The target is DNA polymerase III (PolC type) from Sporosarcina, and the sequence shown may be just one of its domains.

Target sequence: MKLGKLIIRLATKLGGAVMVFTAEQLLKENRRRTRSVRSTSMGIRKYKMARQIPEDYIVLDFETTGPRPGADRIIQIGAIKYINNEKTEVYYTLINPRRYIPHDVTKRTTITNYLVEDAPFIEDKINELIDFIEGLPIVTHNASLHMNFLYAIEHMEGVEIPAFKVIDTARLARKSLSGFTHQKLEQLTTYLQLEYEAQDTISNCEAIHNIYQLCTTK

Starting minibinder: MRRSLRRVLDEYPRYVRSSEYRRYLRGLRMRRTGDGWVLVVELSSGGETWIFVAEIDDDDDDEDSDEDVDRILNALDPLYEAFERRFRR

Structure prediction before any mutation:
């Protein structure tokens, strides 16, 4: 398949050996070989709540056209990989949902129909996201919502999404913060006096990680 | 722990998403390496996509972590500007 894209290599003044890689080479070096998962029923077993508090994990967040997995579509994906509780990788993409983004969603997210018009489709990015996750546990806020959006993608041709262990920071916060009942990320960050800039899924991932650390360290 | 590597992983994604180039940003991947970081930036407009790929080694003079962010920006801003000139219409 021929690419209609221009690939640009960069050199930098930071010193030391300068290495220039194409996007393809860097993706291949960062990619683990993923075995094809034999198709099985993934109903209740598509994800399970983790029993242990991992130190290696992916914090994941989506923006969507609305609240209904299967009916609404993802428009922005943010993920951050933590190894030994330290940030090691960042993943971000816009997604063209192939449908109108309602005005109230644009008002909240600043994601316009114009902005996503040239964005990749979910089928162009989902295997890349799966490779990025590498089977690590997923930390997210309101896990059932986010995981249902993720597994709703499986109905697309050529997509198999692995089973994952999941940690829900909304649940962790309710257990760890006596008397706190709000589930919204921004209310929780305000209550905890955490730095939070509600700009996009990456800033949400950073807030989710801060909550995770507060709820899991002694 | 390398302070400059940590600051790059924290600051560059925020800069790109808040800068004048965010209207073209469609994807970003950033990975910490042992000696630096690897960046892949996807920009799109008018049905055309450019993928910028950079790998930058961190050196031992990382007490000036703000300068490391500036060096990354100075290397990448001309490419963003070239993309904008080509597709700003």
């Amino acid at each position: 398949m021929k690419l209609g894209k221009l690939i640009i290599r960069l050199a930098t003044k930071l010193g030391g050996a300068v290495m220039v890689f194409t996007a393809e080479q860097l993706l291949k070096e960062n990619r683990r070989r993923t075995r094809s998962v034999r198709s099985t029923s993934m109903g209740i077993r598509k994800y399970k709540m983790a029993r242990q508090i991992p130190e290696d994990y992916i914090v994941l967040d989506f923006e969507t056209t609305g609240p209904r997995p299967g009916a609404d579509r993802i428009i922005q994906i943010g993920a951050i990989k933590y190894i030994n509780n330290e940030k090691t990788e960042v993943y971000y993409t816009l997604i063209n949902p192939r449908r109108y983004i309602p005005h109230d969603v644009t008002k909240r997210t600043t994601i316009t129909n114009y902005l996503v018009e040239d964005a990749p489709f979910i089928e162009d990015k989902i295997n890349e996201l799966i490779d990025f996750i590498e089977g690590l546990p997923i930390v997210t806020h309101n896990a059932s919502l986010h995981m249902n959006f993720l597994y709703a993608i499986e109905h697309m041709e050529g997509v198999e999404i692995p089973a994952f262990k999941v940690i829900d920071t909304a649940r962790l916060a309710r257990k760890s913060l006596s008397g706190f009942t709000h589930q919204k990320l921004e209310q929780l960050t305000t209550y905890l006096q955490l730095e939070y800039e509600a700009q996009d899924t990456i800033s949400n991932c950073e807030a989710i990680h801060n909550i995770y650390q507060l709820c899991t360290t002694k | 722990m390398r302070r400059s590597l940590r600051r790059v992983l924290d600051e560059y994604p925020r800069y790109v998403r808040s800068s004048e180039y965010r209207r073209y940003l469609r994807g970003l991947r950033m990975r910490r390496t042992g000696d630096g970081w690897v960046l892949v930036v996807e920009l799109s407009s008018g049905g055309e996509t450019w993928i910028f790929v950079a790998e930058i080694d961190d050196d031992d003079d990382d007490e000036d972590s703000d300068e490391d962010v500036d060096r990354i920006l100075n290397a990448l801003d001309p490419l963003y500007e070239a993309f904008e000139r080509r597709f700003r219409r």

None of these binders has been made or tested, so every structure and every effect on binding is a computed prediction.

## Mutant 1: R17Q/R26H

With R17Q/R26H, the modelled interaction gets weaker than that of the starting design, which remains the baseline. In that design, R17 on the binder's first helix lies against target Y92, D200 and I202 and forms a salt bridge with D200. R26, on the binder's first strand, hydrogen-bonds through its backbone to target T93 and L94, and also reaches the backbone of L115 and rests on A119.

Glutamine cannot form the salt bridge, and histidine has less reach than arginine. Either could matter, but the mutant has no reliable bound structure from which to judge.

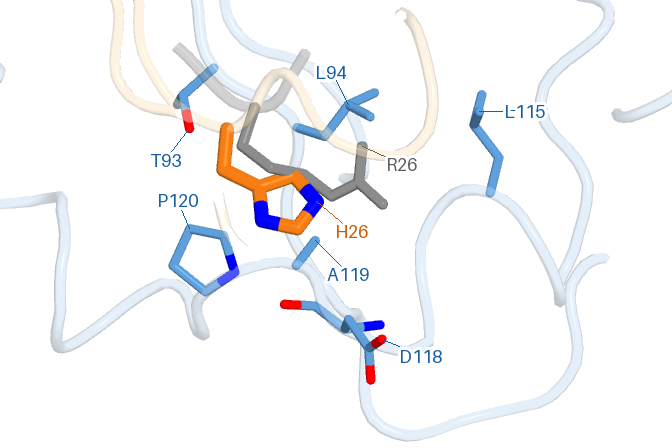
R26H near target T93, L94, L115 and A119, with the old side chain in gray, the new one in orange and target residues in blue. In every panel, a dashed line is a polar contact in that particular model; the text goes by what most predictions agree on, which may be fewer bonds.

## Mutant 2: M30N/V53A

M30N/V53A makes the modelled interaction much weaker, and the baseline stays. Binder M30 pairs its backbone with target V90, while V53, on the third strand, sits against target T22 and A23. Asparagine is polar and a poor strand former, and alanine offers less nonpolar surface than valine. Both are plausible liabilities, though the mutant's placement is too uncertain to confirm either.

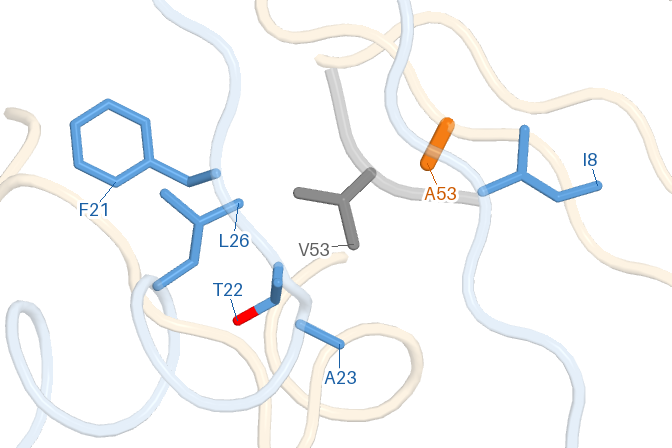
V53A near target I8, F21, T22 and A23, with the mutant laid onto the baseline's pose.

## Mutant 3: L28F

The modelled interaction is essentially unchanged by L28F, so the substitution is not kept. Binder L28 shares a backbone hydrogen bond with target Y92 and leans on its side chain. Phenylalanine preserves both and extends to target V90. Elsewhere, binder R29 picks up target Y91 while binder V53 leaves target A23. There seems to be room for a ring here, but filling it brings no clear benefit by itself.

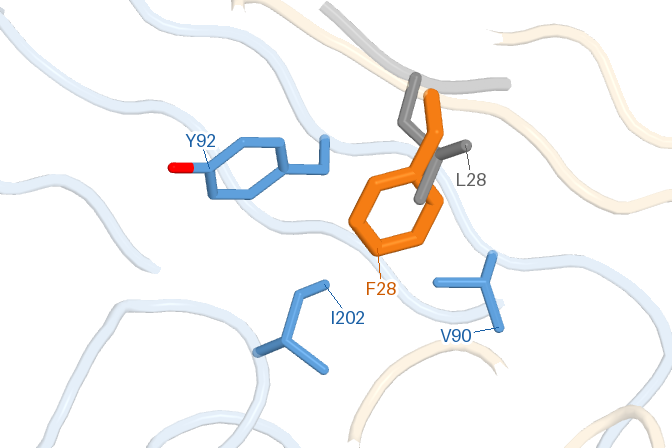
L28F beside target V90, Y92 and I202.

## Mutant 4: R31N/S44F

A large weakening of the modelled interaction follows R31N/S44F, and both are discarded. In the baseline, R31 on the binder's first strand lies along target E89, and S44 on the second strand only grazes target D118. Asparagine removes a long, positive side chain from an acidic neighbourhood, while phenylalanine puts a rigid ring near an aspartate. No dependable complex emerges, so the cause is unresolved.

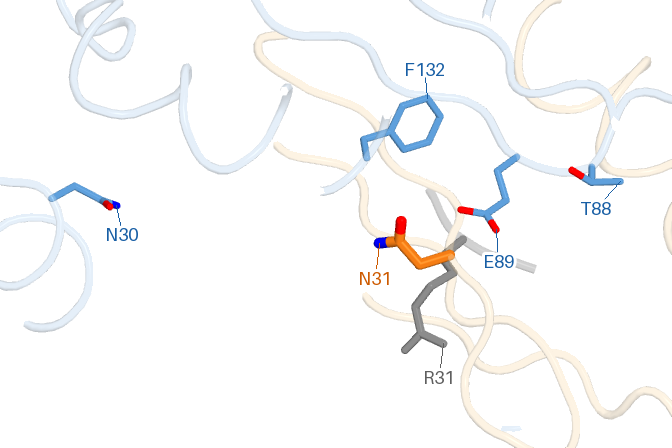
R31N near target T88, E89 and F132.

## Mutant 5: L28I

L28I leaves the modelled interaction far weaker, and the baseline is retained. The mutant cannot be placed with confidence, so the fate of the contact with target Y92 is unknown. Isoleucine is as large and nonpolar as leucine, but it branches right next to the backbone. Since leucine and phenylalanine both branch one carbon farther out and both are tolerated, shape is the likely issue.

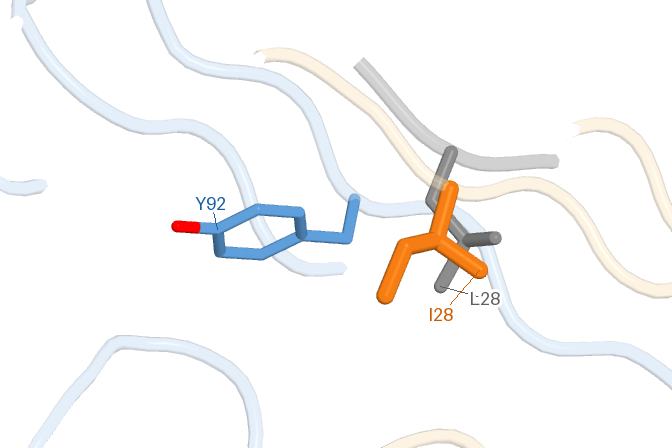
L28I next to target Y92.

## Mutant 6: R26K/L28F

The modelled interaction gets stronger with R26K/L28F, which becomes the baseline. Binder K26 keeps the hydrogen bonds to target T93, L94 and L115 and now rests on D118 as well as A119, an agreeable setting for a flexible, positive side chain. Binder F28 holds on to target Y92. Binder R6 also gains a salt bridge to target E86, and binder R29 and S44 settle against target Y91 and D118, respectively, although binder L25 leaves Y92.

Because L28F alone is neutral, the gain probably comes from the lysine or from the two working together.

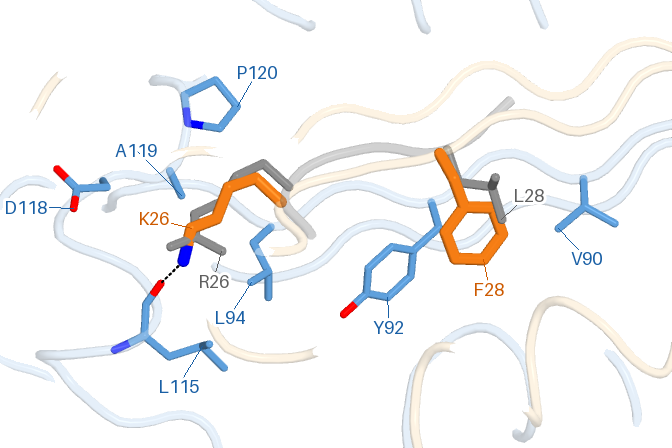
R26K/L28F among target V90, Y92, L94, L115, D118 and A119.

## Mutant 7: R3T

R3T makes no appreciable difference to the modelled interaction and is not carried forward. Neither arginine nor threonine at this spot on the binder's first helix stays in touch with the target. The binder shifts, and its R6 loses the salt bridge to target E86, which suggests that this bridge is dispensable.

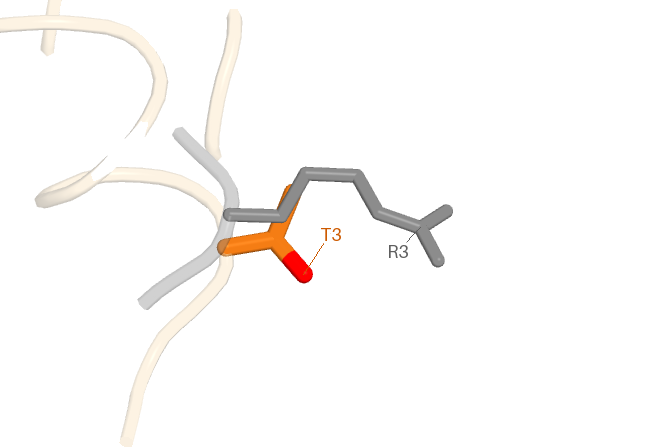
R3T, with no target residue close enough to be drawn.

## Mutant 8: R17F

R17F strengthens the modelled interaction and joins the baseline. Just before the substitution, binder R17 is confined to target D200, lying against it and pairing with its charge. Phenylalanine gives up that salt bridge but spreads across target Y92, D200 and I202. Binder P13 also meets I202, while binder S44 and T49 lose their contacts with target D118 and K13.

An exposed salt bridge competes with water and often yields little. Covering the nonpolar surfaces of a tyrosine and an isoleucine appears to be worth more here.

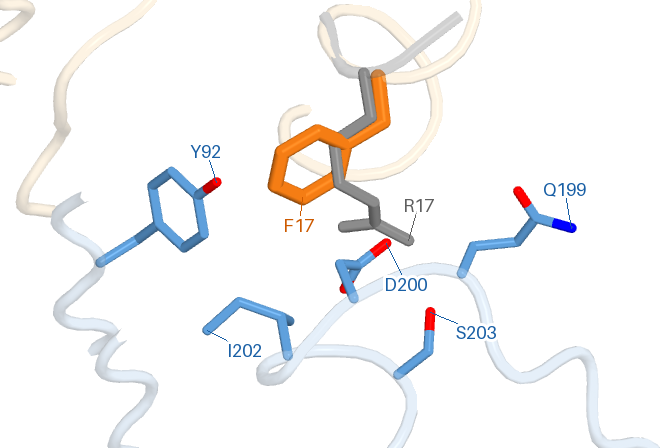
R17F near target Y92, Q199, D200 and I202.

## Mutant 9: F17R/I51L

Under F17R/I51L the modelled interaction gets weaker, so the baseline keeps F17 and I51. The restored arginine recovers its salt bridge with target D200 but abandons Y92 and I202. On the binder's third strand, I51 has a backbone hydrogen bond to target A11, whereas leucine makes no lasting contact. A new hydrogen bond from binder R22 to target T110 does not make up the difference. Undoing R17F could account for the decline, though I51L may contribute.

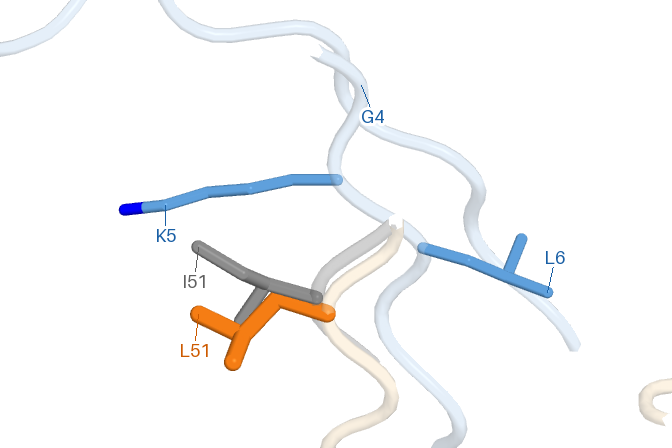
I51L near target G4, K5 and L6, with the baseline binder laid onto the mutant's pose.

## Mutant 10: A54G/R71K

The modelled interaction weakens sharply with A54G/R71K, and neither substitution is kept. Binder A54, on the third strand, merely brushes target L6, I7 and I8, and R71, on the third helix, is just as marginal at target L3. Such light contacts do not explain the loss, and the mutant has no well-defined binding mode. One possibility is that glycine loosens the binder's own sheet.

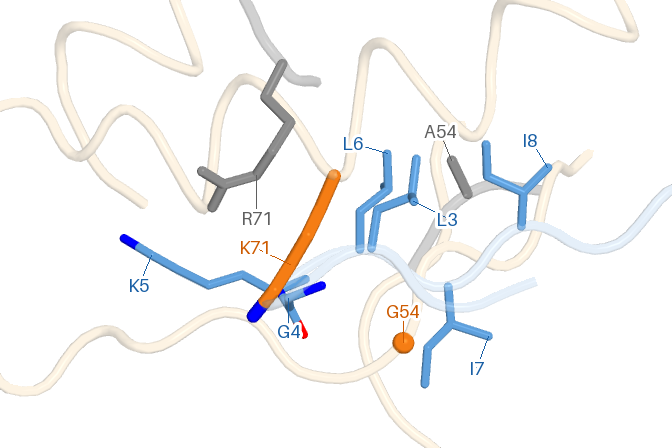
A54G/R71K near target L3, L6, I7 and I8, with the mutant laid onto the baseline's pose.

## Mutant 11: G27S/M30I

G27S/M30I yields a much stronger modelled interaction and becomes the baseline. Both positions lie on the binder's first strand. G27 hardly reaches target Y92 and T93, but serine nestles against T93 and hydrogen-bonds to target K125. I30 keeps the backbone bond to target V90 while losing methionine's side-chain contact with it. Binder L9 now covers target E89 and V90, although binder P13 and L79 leave target I202 and I8.

Serine is less flexible than glycine, and isoleucine favors strands, so both may steady the edge that pairs with the target. Their separate contributions are unknown.

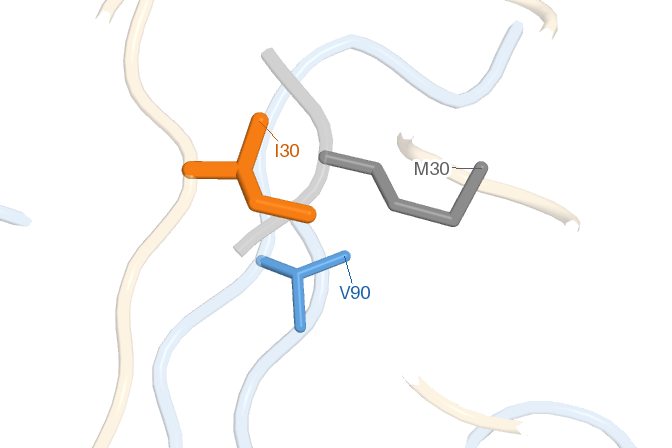
M30I beside target V90.

## Mutant 12: L5T/P13I

With L5T/P13I, the modelled interaction becomes far weaker, and the baseline stands. L5 and P13, both on the binder's first helix, lightly touch target T88 and I202, respectively, and neither replacement keeps a stable contact. The binder moves: its L9 leaves target E89, and its R29 trades a salt bridge with target E128 for one with E89. The original residues may help to position the helix more than they grip the target.

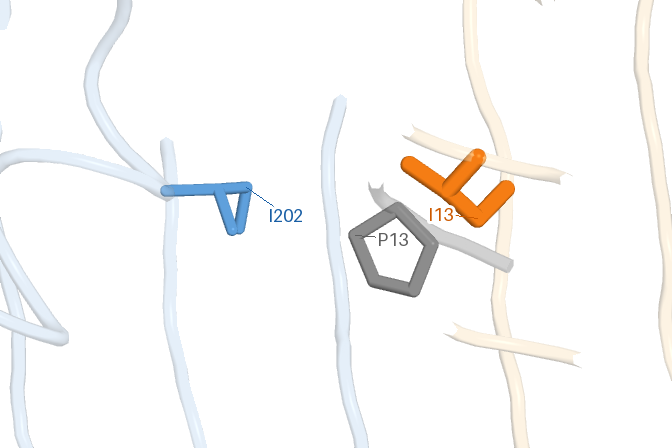
P13I near target I202.

## Mutant 13: L5T/E63A

L5T/E63A also weakens the modelled interaction and is set aside. Threonine again loses the faint contact with target T88, while binder position 63, in a loop, has no steady partner before or after. As the binder shifts, its L9 comes off target V90, its R32 loses a backbone hydrogen bond to target E89, and its D10 approaches the like-charged target E206. These changes suggest a less well seated first helix.

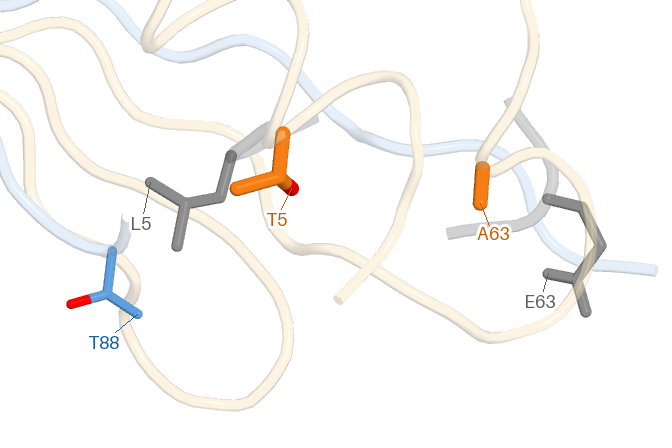
L5T/E63A, with target T88 nearby.

## Mutant 14: R3T/L5T

The modelled interaction gets weaker with R3T/L5T, leaving the baseline in place. Neither threonine engages the target. Binder L9 loses target E89 and V90, and binder D10 again nears target E206.

R3T was neutral on an earlier baseline, and every mutant carrying L5T is predicted to bind more weakly. That points to L5T, although it never appears alone. Threonine is smaller, more polar and less suited to a helix than leucine, so it may unsettle the segment that carries L9.

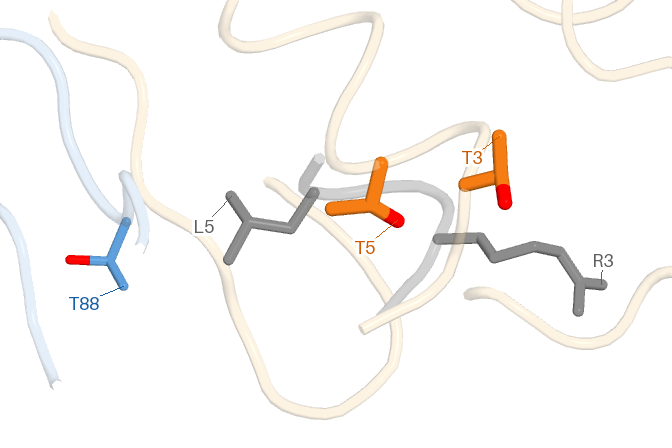
R3T/L5T, with target T88 nearby.

## Mutant 15: S44M/E48A

S44M/E48A leaves the modelled interaction about where it was, and the baseline is unchanged. Methionine on the binder's second strand rests on target D118 much as serine does. On the third strand, E48 has no steady partner, and alanine only skims target K13 and L14. The binder's G47 loses its backbone hydrogen bond to D118 at no evident net cost.

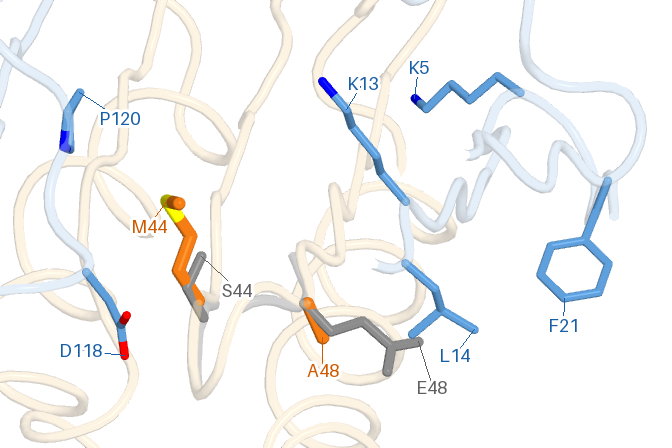
S44M/E48A near target K13, L14, D118 and P120.

## What the predictions favor

The best design carries R17F/R26K/G27S/L28F/M30I, and its modelled interaction is far stronger than that of the starting design.

Final sequence: MRRSLRRVLDEYPRYVFSSEYRRYLKSFRIRRTGDGWVLVVELSSGGETWIFVAEIDDDDDDEDSDEDVDRILNALDPLYEAFERRFRR

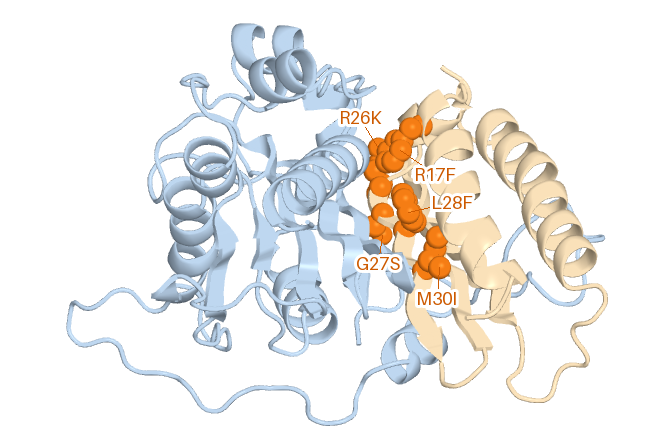
The whole final complex, with the target in pale blue, the binder in pale orange and the side chains that differ from the start as orange spheres.

The predictions favor a binder strand, positions 26 to 32, paired through its backbone with the target strand running from T88 to L94. On that binder strand, they favor lysine at 26 near target D118 and A119, and leucine or phenylalanine at 28 against target Y92. A small polar serine at 27, bonded to target K125, and a strand-forming isoleucine at 30 are favored as a pair. The best design also keeps binder R29 and R31, whose positive charges meet target E128, E89, D131 and E134.

The binder's first helix supplies nonpolar cover. An aromatic ring at 17, over target Y92 and I202, is preferred to a salt bridge with D200, and binder L9 lies across target K87 to V90.

The clearest thing to avoid is isoleucine at binder position 28, followed by threonine in place of L5. Asparagine at 30 or 31, phenylalanine at 44 and glycine at 54 are also suspect, though each is seen only alongside another substitution. Binder positions 3 and 48 appear tolerant, but the changes tried there bring no predicted gain.